# Fitting a minibinder to a bacterial protein-tyrosine-phosphatase

A loop tyrosine marks this site on a bacterial protein-tyrosine-phosphatase, offering a broad aromatic face to a 64-residue minibinder.

Target: MNYRVLLVCMGNICRSPTAEGVLRYFITINNLGDKVEVDSAGTHGYHVGEAPDSRTQRAASVRGYNLSQLRARKVARQDLDYFDLILAMDKSNLDNLQRMATPEQQKRLGLFMDYAKNFDDDEVPDPYYGLGHGFDLVLDMVEDASRGLIEEIKQKLGRS

Starting binder: DEERERTLADGIKVLAKRYPKEEILEAVKEFMELIEKYSPEEDDEFDEAFYAVMKRYFPGARFP

Predicted starting complex, target first:
């Protein structure tokens, strides 16, 4: 049985493609590539068809993650049935998903940072307009949450 | 209407970080016309028109 995860931010050019690339890496090194599927999308369609932000790609590339083939897309209603777990980068992303979901579909929605072990933050901040070293902070947060999520996925798959 | 107005409000929140209020308000008039133009059954048509207008007024804007 395949387990399917969707990672969601607003435009699908910074936070969620980073999360997709990092989680895919952890899926691969844990030999889960034939059991776990990962994708990303945006709540809004401003950037559909665009590659990730160049600074996002550079920061990820320094850590060995290649995001260059990813292209932005908007969340489709079919995603709410297709994916087993849909994780928003922030509360605004989550609210947008909840408004389009049925009560049954809402059970699959959550915040990505709920899986983090070393951050108390419940949101991945927008790196583009933020202050400081936003792109590296996003990567630190995403790596931590991805490690926690992989452990949860392993437990779920091992208990079947 | 409520969903379409929220889509606009989300975009304005991001635009306000870089664009002056006057430029945003000029575009809002056209967005409000789009919200009124399309029936509830025409969500795909609304989305296509909405993002086309957004690109026309703010071609360099980023919505991360």
């Amino acid at each position: 049985m395949n387990y399917r995860v969707l990672l969601v931010c607003m435009g699908n050019i910074c936070r969620s493609p980073t999360a997709e690339g990092v989680l895919r890496y952890f899926i691969t090194i844990n030999n889960l590539g034939d059991k776990v599927e990962v994708d990303s999308a945006g709540t809004h369609g401003y950037h559909v068809g665009e590659a990730p932000d160049s600074r996002t790609q550079r920061a990820a590339s320094v850590r060995g993650y290649n995001l260059s083939q990813l292209r932005a897309r908007k969340v489709a209603r079919q995603d709410l049935d297709y994916f087993d777990l849909i994780l928003a980068m922030d509360k605004s992303n989550l609210d947008n998903l909840q408004r389009m979901a049925t009560p049954e579909q809402q059970k699959r929605l959550g915040l990505f940072m709920d899986y983090a072990k070393n951050f108390d933050d419940d949101e991945v901040p927008d790196p583009y307009y933020g202050l400081g070293h936003g792109f590296d902070l996003v990567l630190d947060m995403v790596e931590d949450a991805s490690r926690g999520l992989i452990e949860e996925i392993k437990q779920k798959l091992g208990r079947s | 209407d409520e969903e379409r107005e929220r889509t606009l409000a989300d975009g304005i929140k991001v635009l306000a970080k870089r664009y002056p209020k006057e430029e945003i308000l000029e575009a809002v008039k056209e967005f409000m016309e789009l919200i009124e133009k399309y029936s509830p059954e025409e969500d795909d048509e609304f989305d296509e028109a909405f993002y086309a207008v957004m690109k026309r007024y703010f071609p360099g804007a980023r919505f991360p």

That tyrosine, target Tyr46, initially meets the binder's third helix and C-terminal tail, while the first helix lies against target Met10 and Tyr129. Every verdict on binding, like every structure here, is computed rather than measured.

## Trial 1: V14L/Y51V

There is reason to expect that V14L/Y51V makes binding far weaker. Binder Val14 originally rests against target Met10 and Tyr129, while binder Tyr51 covers target His44, Gly45 and Tyr46. Valine cannot replace that ring or its hydrogen bond to the Gly45 backbone, but the variant cannot be placed reliably, and either edit could be responsible.

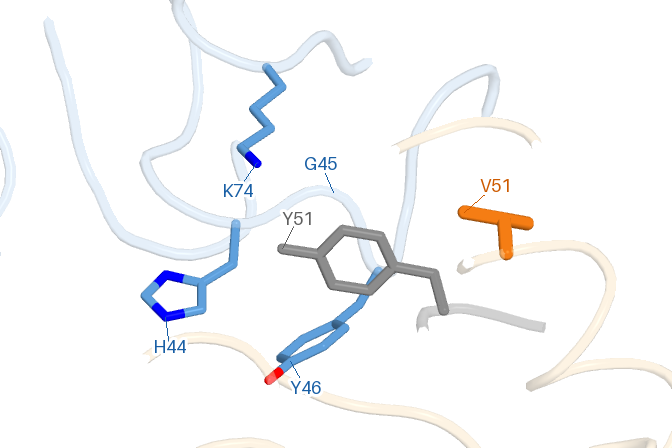
Y51V near target His44, Gly45 and Tyr46, with the old side chain gray, the new orange and target residues blue. These views use one predicted model apiece and draw its polar contacts as dashes; the discussion ignores those that don't recur across predictions.

## Trial 2: V14I/L34K

Set against the starting design, V14I/L34K is predicted to bind tighter. Binder Ile14 keeps target Met10 and Tyr129 as partners, perhaps fitting them more fully, while position 34 in the second helix makes no lasting contact. Binder Thr7 gains target Tyr46, and binder Glu3 loses target Arg99. Both edits are carried forward, their contributions unseparated.

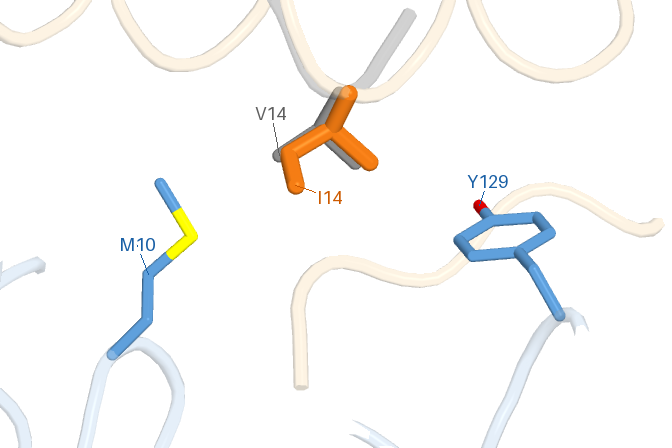
V14I beside target Met10 and Tyr129.

## Trial 3: I14E/P64S

On this prediction, I14E/P64S would make binding far weaker. Glutamate brings charge to a nonpolar contact, and serine replaces the terminal proline nestled among target Ile13, Cys14, Asp126 and Tyr128. No dependable complex emerges to distinguish their effects.

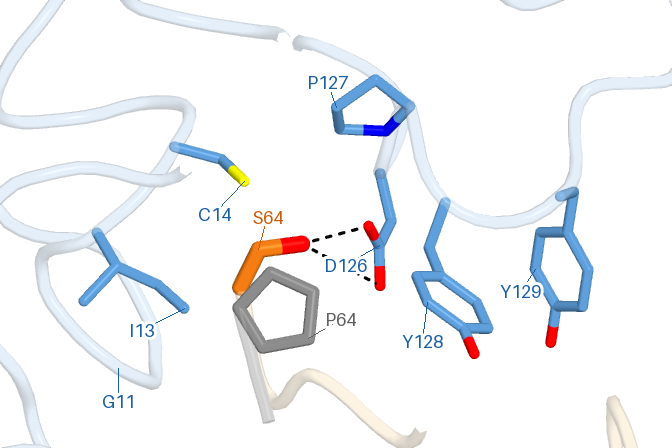
P64S among target Ile13, Cys14, Asp126 and Tyr128.

## Trial 4: E48R/R62K

E48R/R62K: a worse binder, by prediction. Binder Arg48, in the third helix, gains a salt bridge to target Glu50. In the tail, Lys62 retains target Tyr128 and Tyr129 but gives up Ile13 and His47, suggesting that arginine's flat, broad tip fits better. Binder Ile14 also loses its packing.

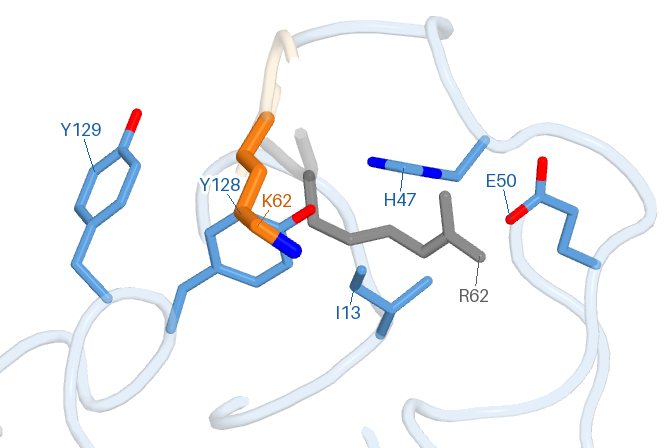
R62K near target Ile13, His47 and Tyr128.

## Trial 5: Y51L/F63R

Under Y51L/F63R, the modelled affinity falls steeply. Binder Tyr51 and Phe63 both lie against target Tyr46 and His47 beforehand; afterwards, the binder's placement is uncertain. Stripping the aromatic partners from this loop is a plausible cause.

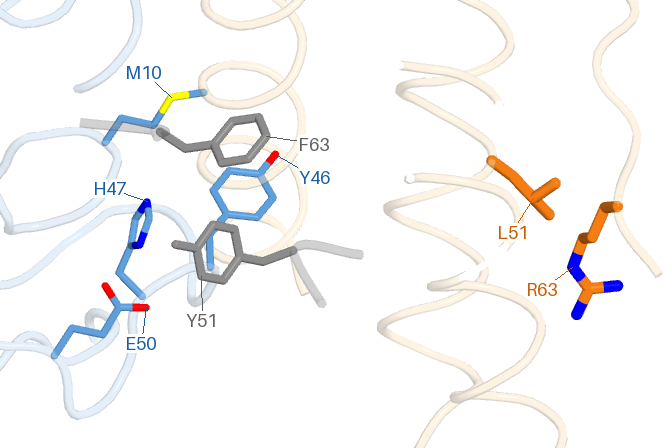
Y51L/F63R laid onto the earlier design's pose, near target Tyr46 and His47.

## Trial 6: E48R/P64S

There are grounds to expect that E48R/P64S strengthens binding. Binder Arg48 leans on target Val48, which glutamate only grazed. Binder Ser64 preserves the backbone hydrogen bond to target Gly11 and adds a hydrogen bond to target Asp126, a natural partner for a hydroxyl.

Both edits are kept. Their success together points to I14E and R62K as the likelier liabilities in trials 3 and 4.

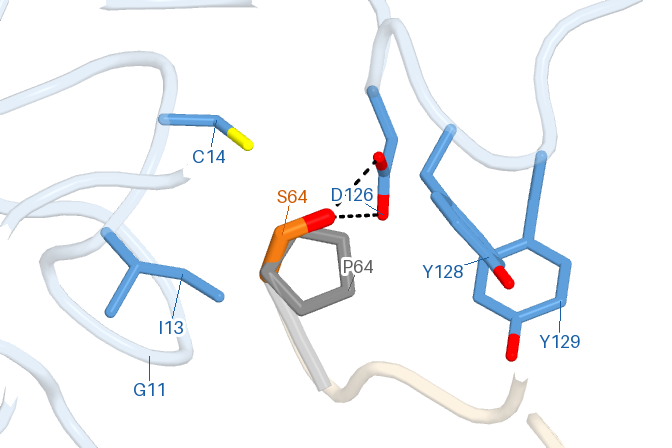
P64S beside target Gly11, Cys14 and Asp126.

## Trial 7: I14E/R18L

Compared with the best design so far, I14E/R18L is predicted to bind far more weakly. Binder Glu14 loses target Tyr129 and sits near target Asp126, where like charges probably repel. Further along the first helix, Leu18 still touches Tyr129 but cannot reproduce arginine's hydrogen bond to the target Tyr128 backbone.

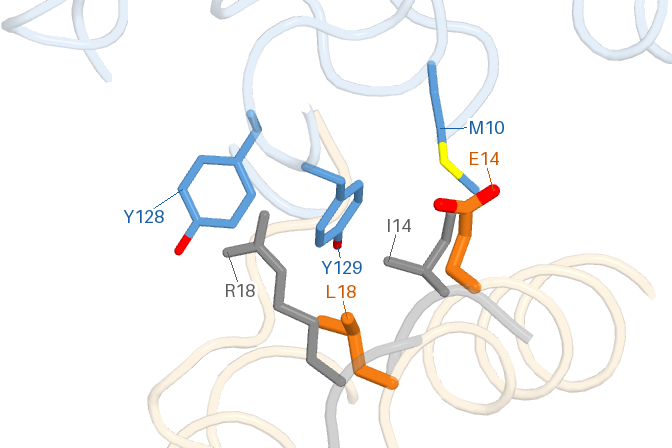
I14E/R18L near target Met10, Tyr128 and Tyr129.

## Trial 8: D43Q/D44L

As modelled, D43Q/D44L would weaken binding greatly. Binder position 43 only brushes target Lys74 either way, while position 44 leaves that lysine for target Val48. Removing acidic side chains from the third helix may cost attraction to the positive lysine.

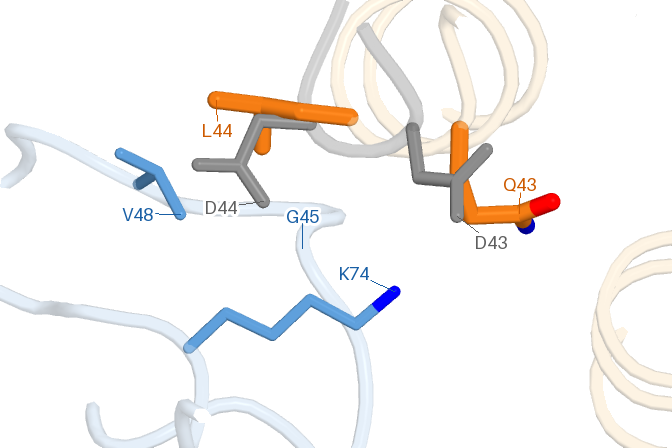
D43Q/D44L near target Val48 and Lys74.

## Trial 9: I14P/D47E

I14P/D47E: a much worse binder, as computed. Binder Pro14 loses target Tyr129 and, lacking an amide hydrogen, may distort the first helix. Binder Glu47 retains the salt bridge to target Lys74 but forfeits the shorter aspartate's hydrogen bond to the target Gly45 backbone and its contact with Tyr46.

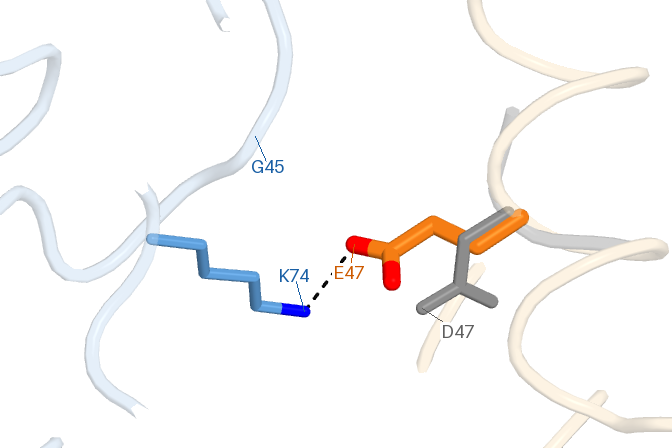
D47E near target Gly45 and Lys74, with the old binder laid onto the new pose.

## Trial 10: I14M/R18K

Under I14M/R18K, the predicted affinity stays about level. Binder Met14 meets target Met10 and Tyr129 as isoleucine does, and binder Lys18 still touches Tyr129 and hydrogen-bonds to target Tyr128. Similar chemistry apparently does similar work. Neither edit is adopted.

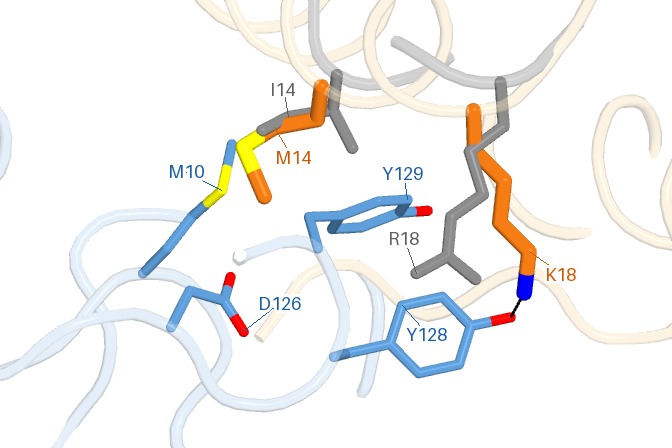
I14M/R18K beside target Met10, Tyr128 and Tyr129.

## Trial 11: R18W/S64R

There is reason to expect far weaker binding from R18W/S64R. Binder Trp18 stays against target Tyr129 but drops the hydrogen bond to Tyr128. Binder Arg64 loses serine's bond to target Asp126 and approaches the similarly charged target Arg55. Bulk and repulsion may both contribute.

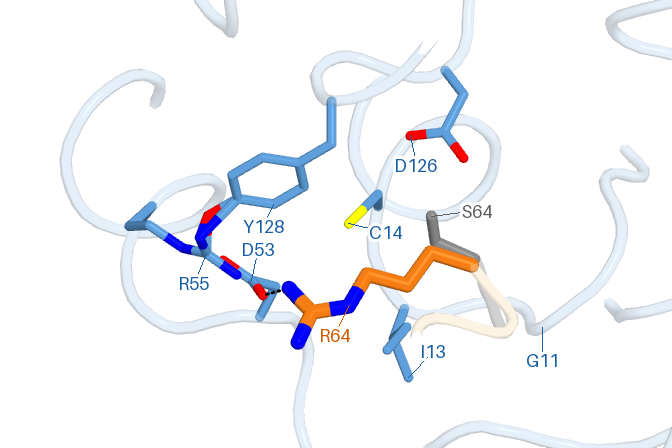
S64R near target Cys14, Arg55 and Asp126.

## Trial 12: R62L/S64Y

Against the best design so far, R62L/S64Y binds far more weakly in the prediction. Binder Leu62 trades target Ile13, Tyr128 and Tyr129 for a backbone hydrogen bond to His47. Binder Tyr64 reaches new hydrogen-bond partners, target Asp53 and Arg55, yet first-helix contacts are lost, suggesting that the altered tail unsettles the wider fit.

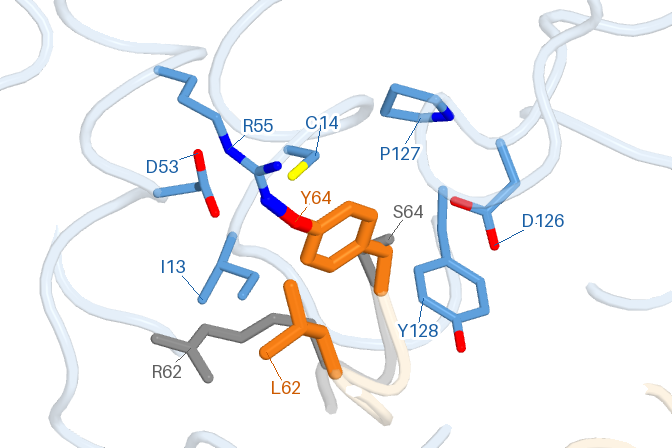
R62L/S64Y among target Ile13, Asp53, Arg55 and Tyr128.

## Trial 13: G60Y/F63T

On this prediction, G60Y/F63T would sharply weaken binding. Before the edits, the backbone of binder Gly60 bonds to target Tyr128, and binder Phe63 rests on target Tyr46. The variant has no trustworthy bound structure; losing either glycine's flexibility or phenylalanine's ring could dislodge the tail.

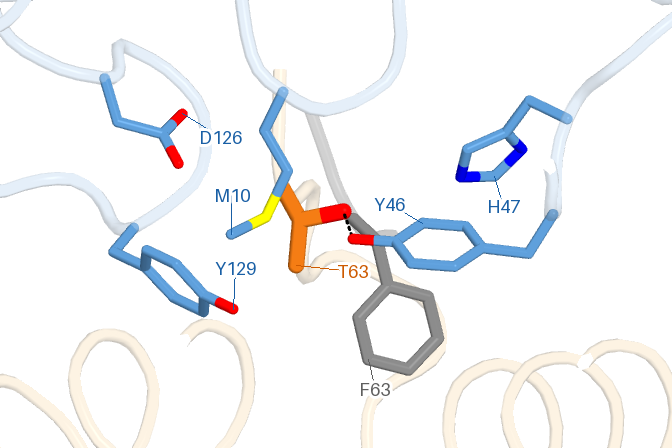
F63T near target Met10, Tyr46 and His47.

## Trial 14: T7V/A61V

T7V/A61V: a better binder, by prediction. In the first helix, Val7 replaces a hydroxyl with a methyl, keeping target Tyr46 and adding His44; a nonpolar surface may suit these rings. Tail position 61 only skims target Tyr128 and Tyr129, before and after. Both edits are kept, and neither can be credited alone.

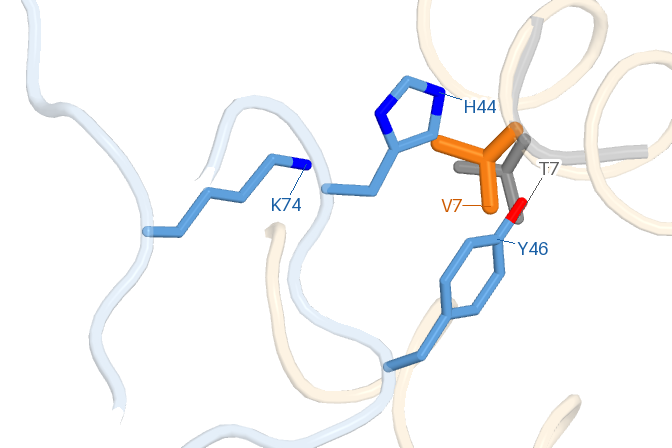
T7V beside target His44 and Tyr46.

## Trial 15: V7I/D10E

Under V7I/D10E, the computed affinity drops a long way. Binder Glu10 keeps its hydrogen bond to target His44 and adds Ser92 and Asn96 as partners, but binder positions 7 and 11 lose their backbone bonds to target Tyr46. The larger side chains may shift the helix away from that tyrosine.

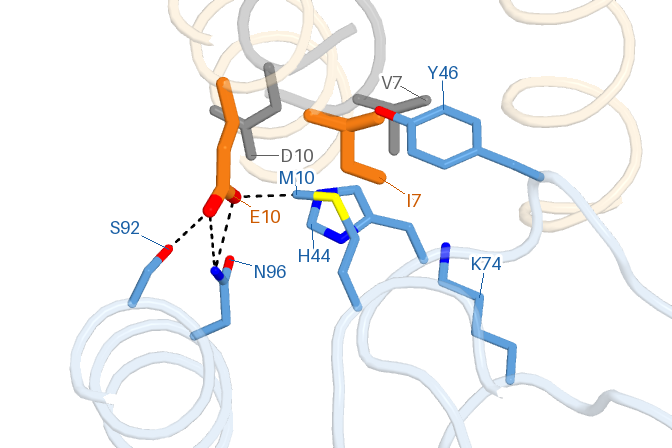
V7I/D10E near target His44, Tyr46, Ser92 and Asn96.

## Trial 16: G11A/Y51G

G11A/Y51G can be expected to make binding much weaker. Alanine adds bulk where the backbone of binder Gly11 bonds to target Tyr46. Glycine at binder position 51 removes a ring from target Tyr46 and His47 and may loosen the third helix. Without a reliable complex, these explanations remain tentative.

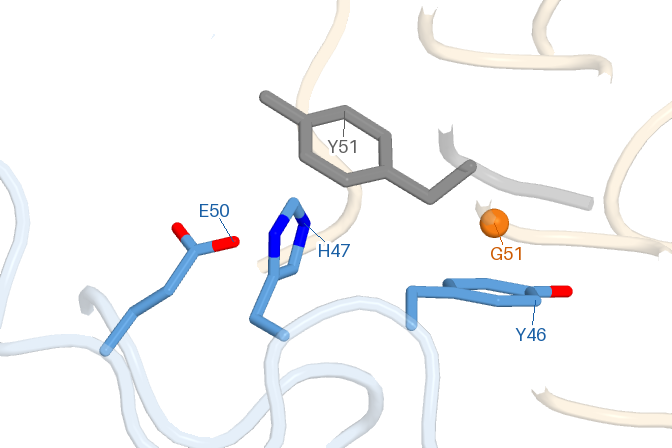
Y51G near target Tyr46 and His47.

## What the target wants from a binder

The best design overall comes from trial 14. It carries T7V/V14I/L34K/E48R/A61V/P64S and is predicted to bind far better than the start, with a confidently modelled interface.

Final binder: DEERERVLADGIKILAKRYPKEEILEAVKEFMEKIEKYSPEEDDEFDRAFYAVMKRYFPGVRFS

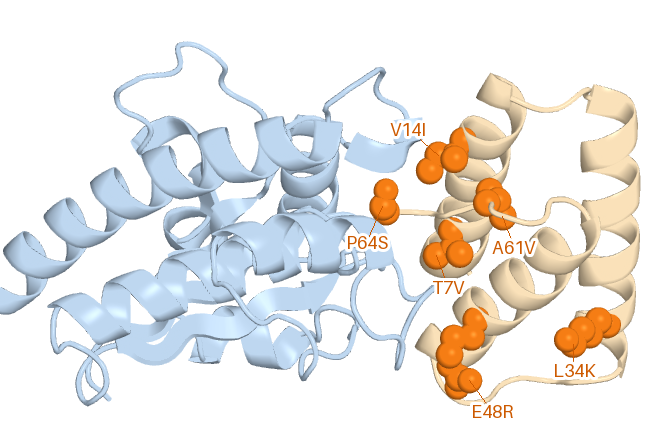
The final complex, with the target pale blue, the binder pale orange and side chains that differ from the start as orange spheres.

The predictions favor surrounding target Tyr46 with aromatic binder residues at 50, 51 and 63, a compact valine at 7 and glycine at 11. Facing target Met10 and Tyr129, they favor isoleucine or methionine at binder position 14, alongside arginine or lysine at 18.

Among the binder's polar residues, they favor Asp10 against target His44, an acidic third-helix patch including Asp47 near target Lys74, and Arg62 across target Ile13 and Tyr128. The tail does best ending in a small residue, with serine bonding to target Asp126.

They disfavor removing the binder's aromatic rings or acidic patch, placing glutamate or proline at 14, and enlarging residue 64. Because every edit comes paired with another, these preferences for single positions remain inferences.